Editing a minibinder against the CS domain of TDRD12

The target is the CS domain of the putative ATP-dependent RNA helicase TDRD12 from Bombyx mori.

Target sequence: LSKPKICWSQNKNTVKLKILIAGIEDYKLKIEDRAVAFSANHCDVEYGFKLELYGVVDVNKSRHSNKGQYVLVTMTKLMCRNWLALT

Starting binder sequence: NLSLSPPFDPNDPDIDSFEFEVDLAEPYGIRYAYLYLKDGRIIKRTYYADENGKFRLLKEEVLSN

In silico complex, binder last:
């Protein structure tokens, strides 16, 4: 499986991932309380990864959407504090 | 399994927010960060990540007005 570049950012309440695959049509994304998993086929490349997150997220308040130039994943933190790392 | 601390303090009082690039396939090479400072500046940093996970700052540019 190919692994994409990502960017991550945060504030005290949320962590955001940008999955840097442009023009993706279909993807699967699963958010668990301490993990996020992604898979997709795009332009004959099969992508996939799973990250074990630094902190715990509220799955029910977490979401994702395709923004064209990237897939945005917005995860709401269970504990409202800055993470020292993404994983 | 990739476990990365950013090469800056996420709790630095001068930083309002940041965006940090992570390459899940290659643990080393060029990485970009954008730092959004509380004084309104936007700083772009270019880092090199070595095979030991150590970052070296290569370039820093002020992008903001």
């Amino acid at each position: 499986l190919s692994k994409p570049k990502i960017c991550w950012s945060q504030n005290k309440n949320t962590v955001k991932l940008k999955i840097l695959i442009a023009g993706i049509e279909d993807y699967k994304l699963k958010i668990e309380d301490r993990a996020v998993a992604f898979s997709a086929n795009h332009c004959d490349v099969e992508y996939g990864f799973k990250l074990e997150l630094y902190g715990v997220v509220d799955v029910n308040k977490s979401r994702h959407s395709n923004k064209g130039q990237y897939v945005l994943v917005t995860m709401t933190k269970l504990m409202c504090r800055n993470w020292l790392a993404l994983t | 399994n990739l476990s990365l601390s950013p090469p800056f303090d996420p709790n630095d009082p001068d930083i309002d927010s940041f965006e940090f690039e992570v390459d899940l396939a290659e643990p080393y090479g060029i990485r970009y960060a954008y730092l959004y400072l509380k004084d309104g500046r936007i700083i772009k940093r270019t880092y090199y990540a070595d095979e030991n996970g150590k970052f070296r700052l290569l370039k820093e540019e002020v992008l903001s007005n």

All structures and effects described here are predictions from a structural model, and none has been verified by measurement.

1. The first design edits the binder's Phe18 to Tyr and Ala25 to Asp, and predicted affinity falls. In the starting sequence, Phe18 lies on a strand against target Trp8 and Gln10, while Ala25, in a loop, meets target Lys3. With a hydroxyl and a charge added, the binder cannot be placed reliably, so the start remains the parent sequence.

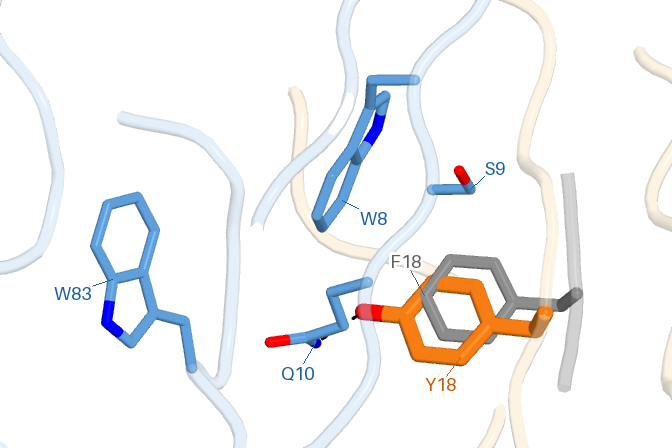
Binder Phe18 to Tyr, with the old side chain gray, the new one orange, and target Trp8, Ser9, Gln10 and Trp83 blue. Each close-up shows one of several predicted models, with close polar atoms joined by dashes; the text counts only contacts that most of the models share.

2. With Phe18 to Gln and Glu21 to Met, predicted binding is weaker. These strand edits remove the aromatic ring beside target Trp8 and the charge that forms a salt bridge with target Lys5. Either loss could matter, but the new complex is too uncertain to tell.

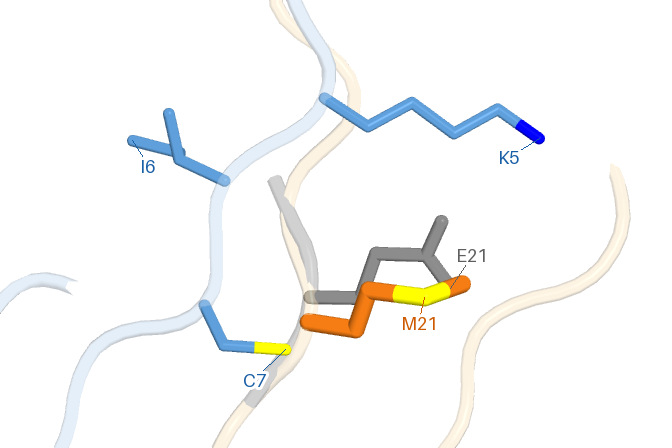
Binder Glu21 to Met, shown with target Lys5, Ile6 and Cys7.

3. Phe20 to Arg together with Glu26 to Asp is predicted to be damaging. Phe20 pairs its backbone with target Trp8 and rests against that residue, whereas Glu26, in a loop, has no lasting target contact. No dependable binding mode emerges, perhaps because a charged side chain suits the surface at Trp8 poorly.

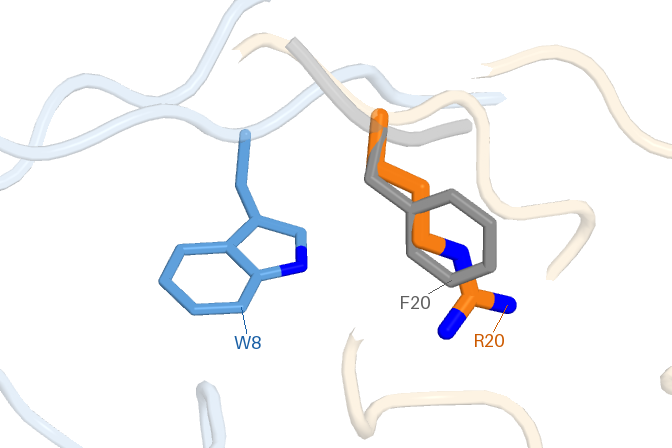
Binder Phe20 to Arg beside target Trp8.

4. This design combines Phe18 to Glu with Ala25 to Asp, and its predicted affinity is lower. An acid near target Lys3 might be expected to help, but the design also gives up the ring against target Trp8 and Gln10. Its placement is too doubtful to show any new contact.

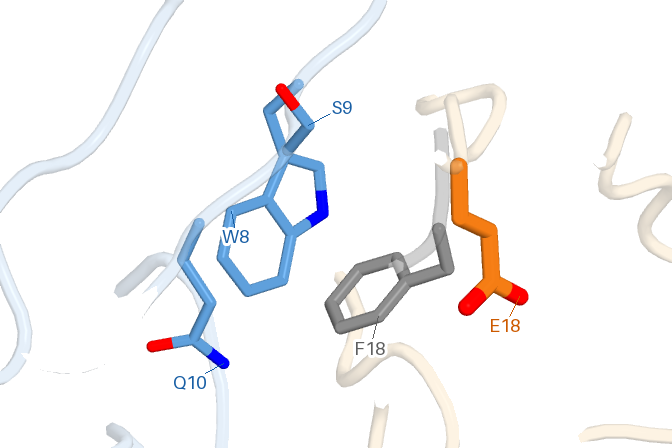
Binder Phe18 to Glu, with target Trp8, Ser9 and Gln10.

5. The edits are Phe18 to Tyr and Val22 to Ile, and the modelled interface deteriorates. In the parent sequence, Val22 sits on the strand, bonding to the backbone of target Ile6 and packing against it. Both edits are conservative, yet the binder finds no convincing position, and the contacts cannot say which is responsible.

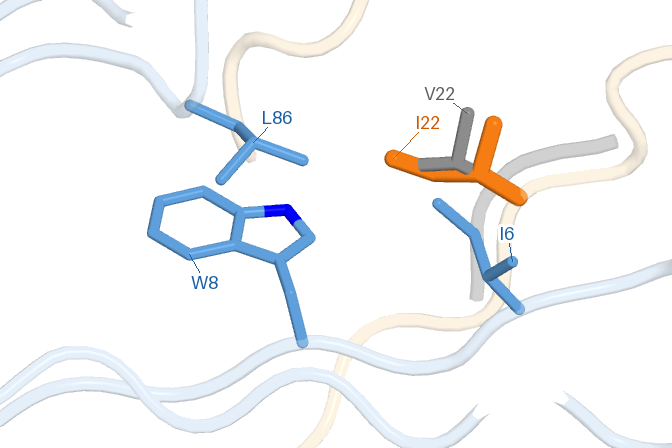
Binder Val22 to Ile, with target Ile6, Trp8 and Leu86.

6. With Pro6 to Ile and Glu21 to Trp, predicted affinity rises sharply. Pro6, in a loop, touches target Trp8 and Ala85, but proline has no backbone NH to donate. Isoleucine packs against target Trp8 and Leu84 and forms a backbone hydrogen bond with Leu84. Trp21 trades the salt bridge to target Lys5 for contact with Leu20, while staying against Cys7. Either edit may contribute, and both enter the parent sequence.

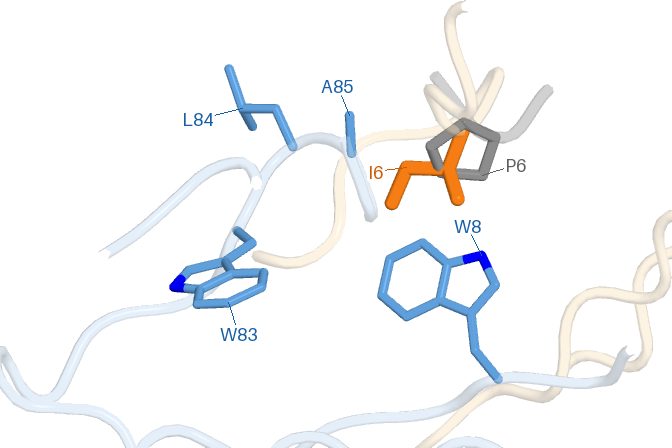
Binder Pro6 to Ile, with target Trp8, Trp83, Leu84 and Ala85.

7. Phe20 to Ile and Trp21 to Glu make predicted binding slightly stronger. Ile20 keeps both the backbone bond and the packing with target Trp8, so a ring seems unnecessary here. Glu21 touches target Cys7 but not Leu20, and its earlier salt bridge does not return. Tryptophan thus appears dispensable, although the contacts do not explain the small gain. This design becomes the parent sequence.

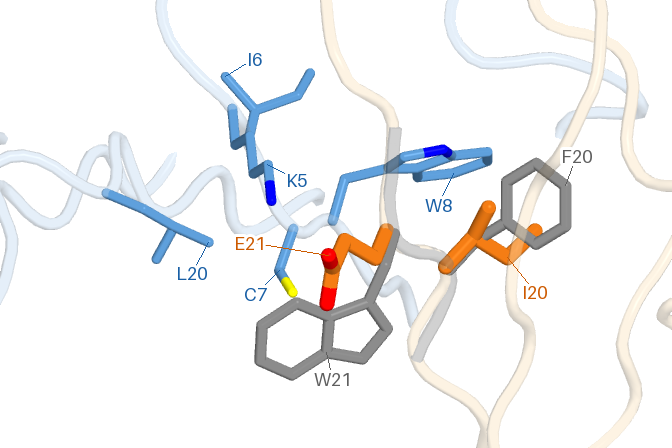
Binder Phe20 to Ile and Trp21 to Glu, with target Lys5, Ile6, Cys7, Trp8 and Leu20.

8. After Ser5 to Asn and Ile6 to Leu in the binder's loop, the modelled interface improves slightly. Position 5 only grazes target Leu84 and Ala85, before and after. Leu6 retains the packing against target Trp8 and Leu84 and the backbone bond, but leaves Ala85. Nearby, binder Leu4 gains a backbone bond with target Thr87, and binder Pro10 settles against target Asn82, suggesting a subtly better seated loop. Both edits are carried forward.

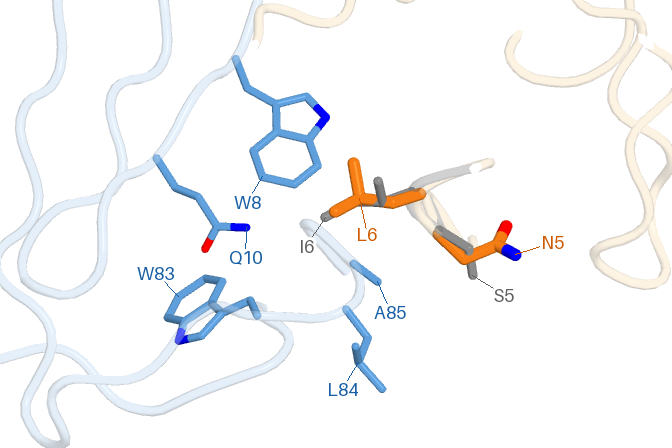
Binder Ser5 to Asn and Ile6 to Leu, with target Trp8, Gln10, Trp83, Leu84 and Ala85.

9. Val22 to Gln paired with Leu24 to Trp is predicted to be severely damaging. Val22 lies against target Ile6, and Leu24, just past the strand, nestles among target Lys3, Pro4, Ile6 and Phe49. The edited binder has no reliable placement. Plausibly this largely hydrophobic patch disfavors the polar amide, the bulky indole, or both.

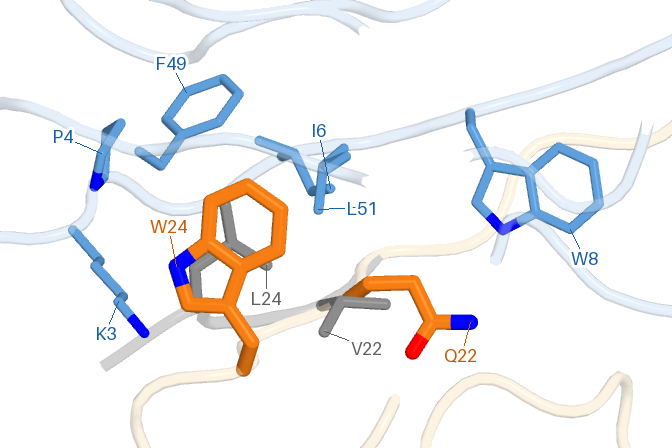
Binder Val22 to Gln and Leu24 to Trp, with target Lys3, Pro4, Ile6, Trp8, Phe49 and Leu51.

10. For Leu2 to Ser with Glu21 to Tyr, predicted affinity is lower. Position 2 still bonds to target Thr87 through its backbone, and Tyr21 reaches target Leu20 as well as Cys7. Binder Leu4 loses its bond to the backbone of target Thr87, but the cause of the decline is unclear. Reaching Leu20 evidently does not guarantee a gain.

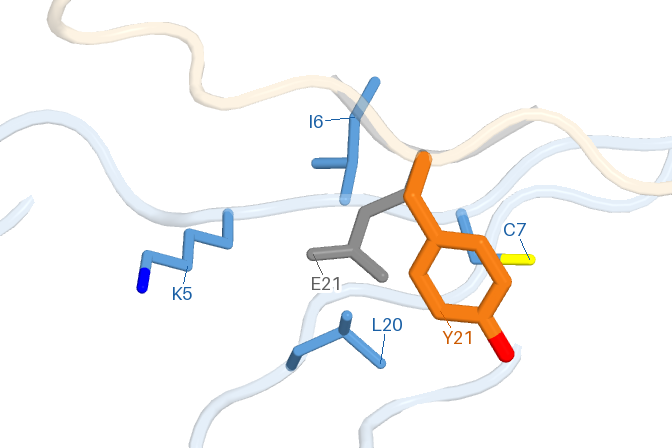
Binder Glu21 to Tyr, with target Lys5, Ile6, Cys7 and Leu20.

11. Asn5 to Ser and Leu6 to Pro restore the starting loop, and predicted affinity falls steeply. Proline still touches target Trp8 but loses the packing and backbone bond with Leu84, while binder Leu4, Pro10 and Leu24 also shed contacts. This sequence differs only at position 6 from design 7, which is just behind the parent sequence. That comparison implicates proline, probably through its missing NH.

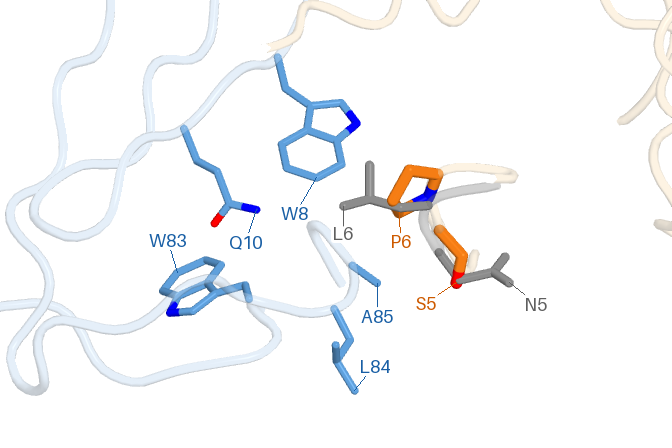
Binder Asn5 to Ser and Leu6 to Pro, with target Trp8, Gln10, Trp83, Leu84 and Ala85.

12. With Asn11 to Ser and Val22 to Glu, predicted binding is much weaker. Ser11 preserves the loop's hydrogen bond to target Asn82. Glu22 keeps its contacts with target Ile6 and even adds a hydrogen bond to Trp8, but binder Leu4 loses its backbone pairing with target Leu86 and Thr87. The cost of placing a charge among hydrophobic side chains may outweigh the new bond.

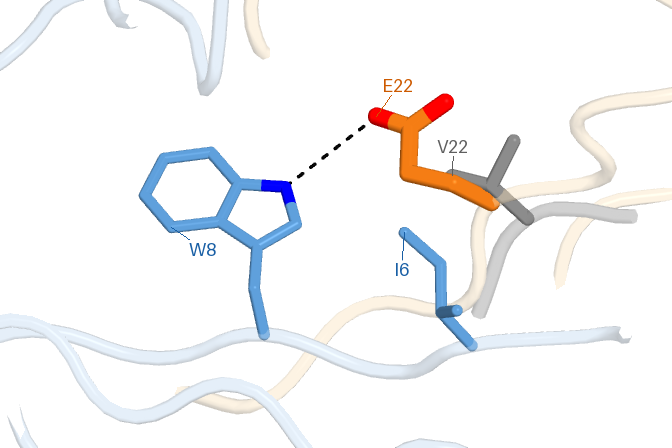
Binder Val22 to Glu beside target Ile6 and Trp8.

13. The strand receives Phe18 to Ile and Asp23 to Tyr, and the modelled interface deteriorates badly. The parent sequence sets a ring against target Trp8 and Gln10 and an acid against target Lys5. With both replaced, no trustworthy complex is found. Hydrophobicity alone may be insufficient at position 18, though Tyr23 could equally be responsible.

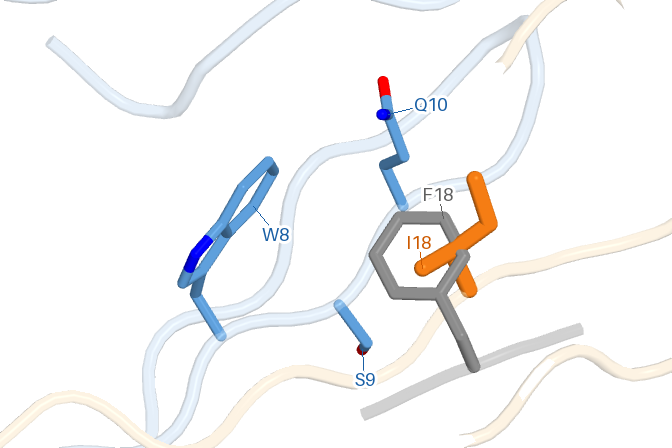
Binder Phe18 to Ile, with target Trp8, Ser9 and Gln10.

14. Leu2 to Ile with Val22 to Ile is predicted to be tolerated, with essentially no change, and the parent sequence is kept. Their backbone bonds to target Thr87 and Ile6, respectively, persist, although Ile22 no longer packs against Ile6. Binder Leu4 again loses its bond to the backbone of target Thr87, so that loss need not be costly.

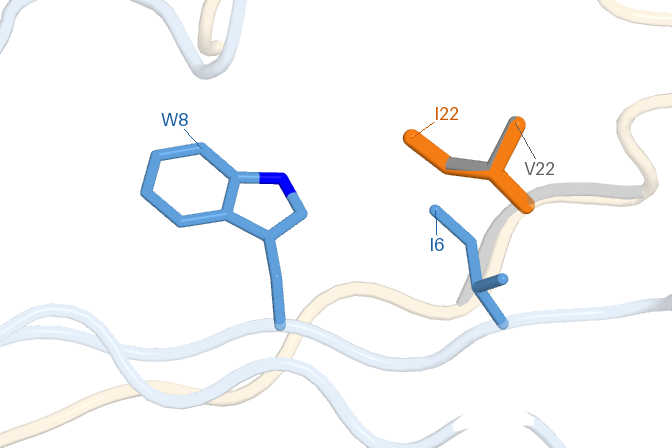
Binder Val22 to Ile beside target Ile6 and Trp8.

15. Asn1 to Gln and Ala25 to Asn give a lower predicted affinity. Neither residue at position 1 engages the target consistently. Where Ala25 only brushes target Lys3 and Pro4, Asn25 packs against Lys3 and bonds to its backbone. However, binder Leu24 stops packing against target Pro4, so the new bond may come at its neighbor's expense.

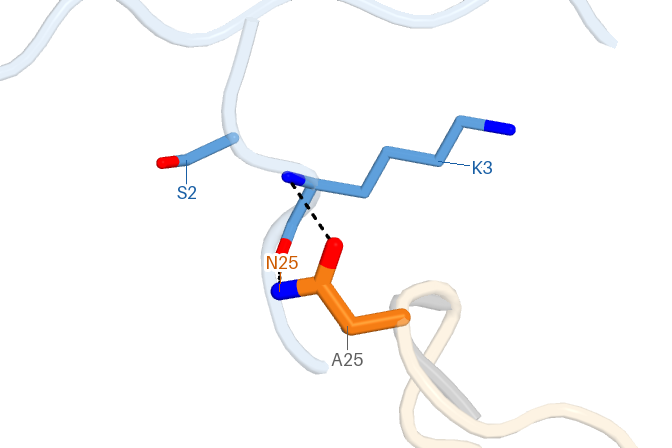
Binder Ala25 to Asn, with target Ser2 and Lys3.

16. Following Asp23 to Glu and Ala25 to His, predicted binding is far weaker. Glu23 gains a salt bridge with target Lys5, and His25 scarcely reaches target Lys3. Between them, Leu24 loses both its packing and its backbone bond with target Pro4. As in the previous design, disturbing Leu24 may cost more than a new polar contact returns.

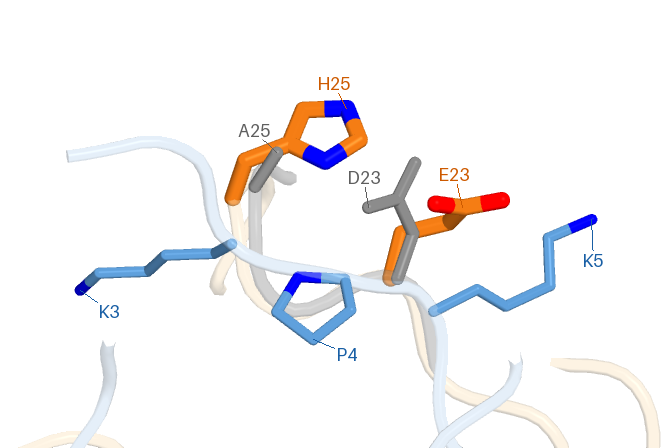
Binder Asp23 to Glu and Ala25 to His, with target Lys3, Pro4 and Lys5.

17. With Glu19 to Arg and Leu24 to Asp, predicted affinity falls a long way. On the parent's strand, Glu19 touches target Cys7 and forms a salt bridge with target Lys18. Arginine could repel that lysine, and aspartate is a poor match for target Ile6 and Phe49. The new arrangement is too uncertain to confirm either explanation.

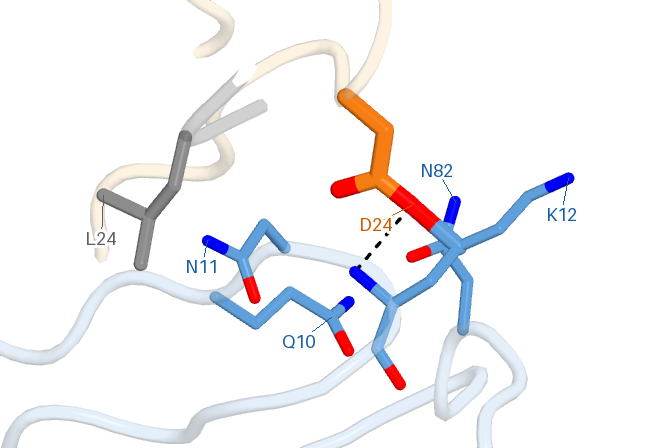
Binder Leu24 to Asp, with the old binder overlaid on the new pose and target Gln10, Asn11, Lys12 and Asn82 drawn.

The best design overall is design 8, whose predicted affinity is far higher than that of the start and whose interface is modelled with confidence. Its net edits are Ser5 to Asn, Pro6 to Leu and Phe20 to Ile.

Final binder sequence: NLSLNLPFDPNDPDIDSFEIEVDLAEPYGIRYAYLYLKDGRIIKRTYYADENGKFRLLKEEVLSN

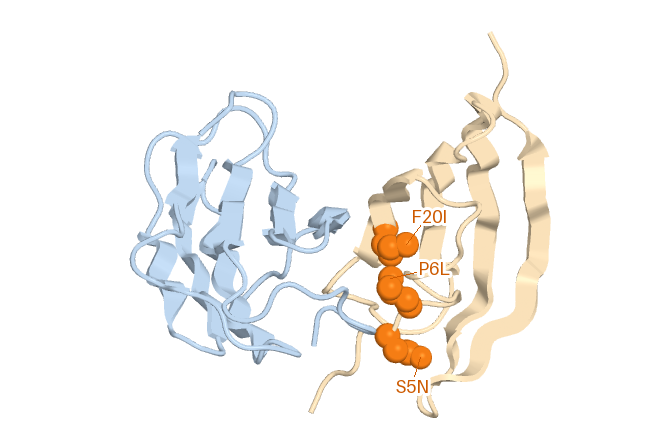
The whole final complex, with the target pale blue, the binder pale orange, and side chains that differ from the start as orange spheres.

The predictions favor a binder that pairs its backbone with two stretches of this target. Binder positions 20, 22 and 24 bond to target Trp8, Ile6 and Pro4, while loop positions 2, 4, 6, 10 and 11 hold the target segment from Asn82 to Thr87. The clearest preference is at binder position 6, where leucine or isoleucine offers both hydrophobic packing and a backbone NH for target Leu84. Proline is best avoided there.

Along the binder's strand and just beyond it, the favored pattern is Phe18, a hydrophobic residue such as isoleucine at 20, valine or isoleucine at 22, and Leu24, with Glu19 and Asp23 facing target Lys18 and Lys5. Glutamate suffices at 21. Every design that replaces Phe18 or Leu24, or puts a polar or charged side chain at 20 or 22, has weaker predicted binding, although each carries a second edit that may share the blame. The predictions also favor leaving Ala25 small, and preserving the fit of Leu24 over adding a hydrogen bond or salt bridge beside it.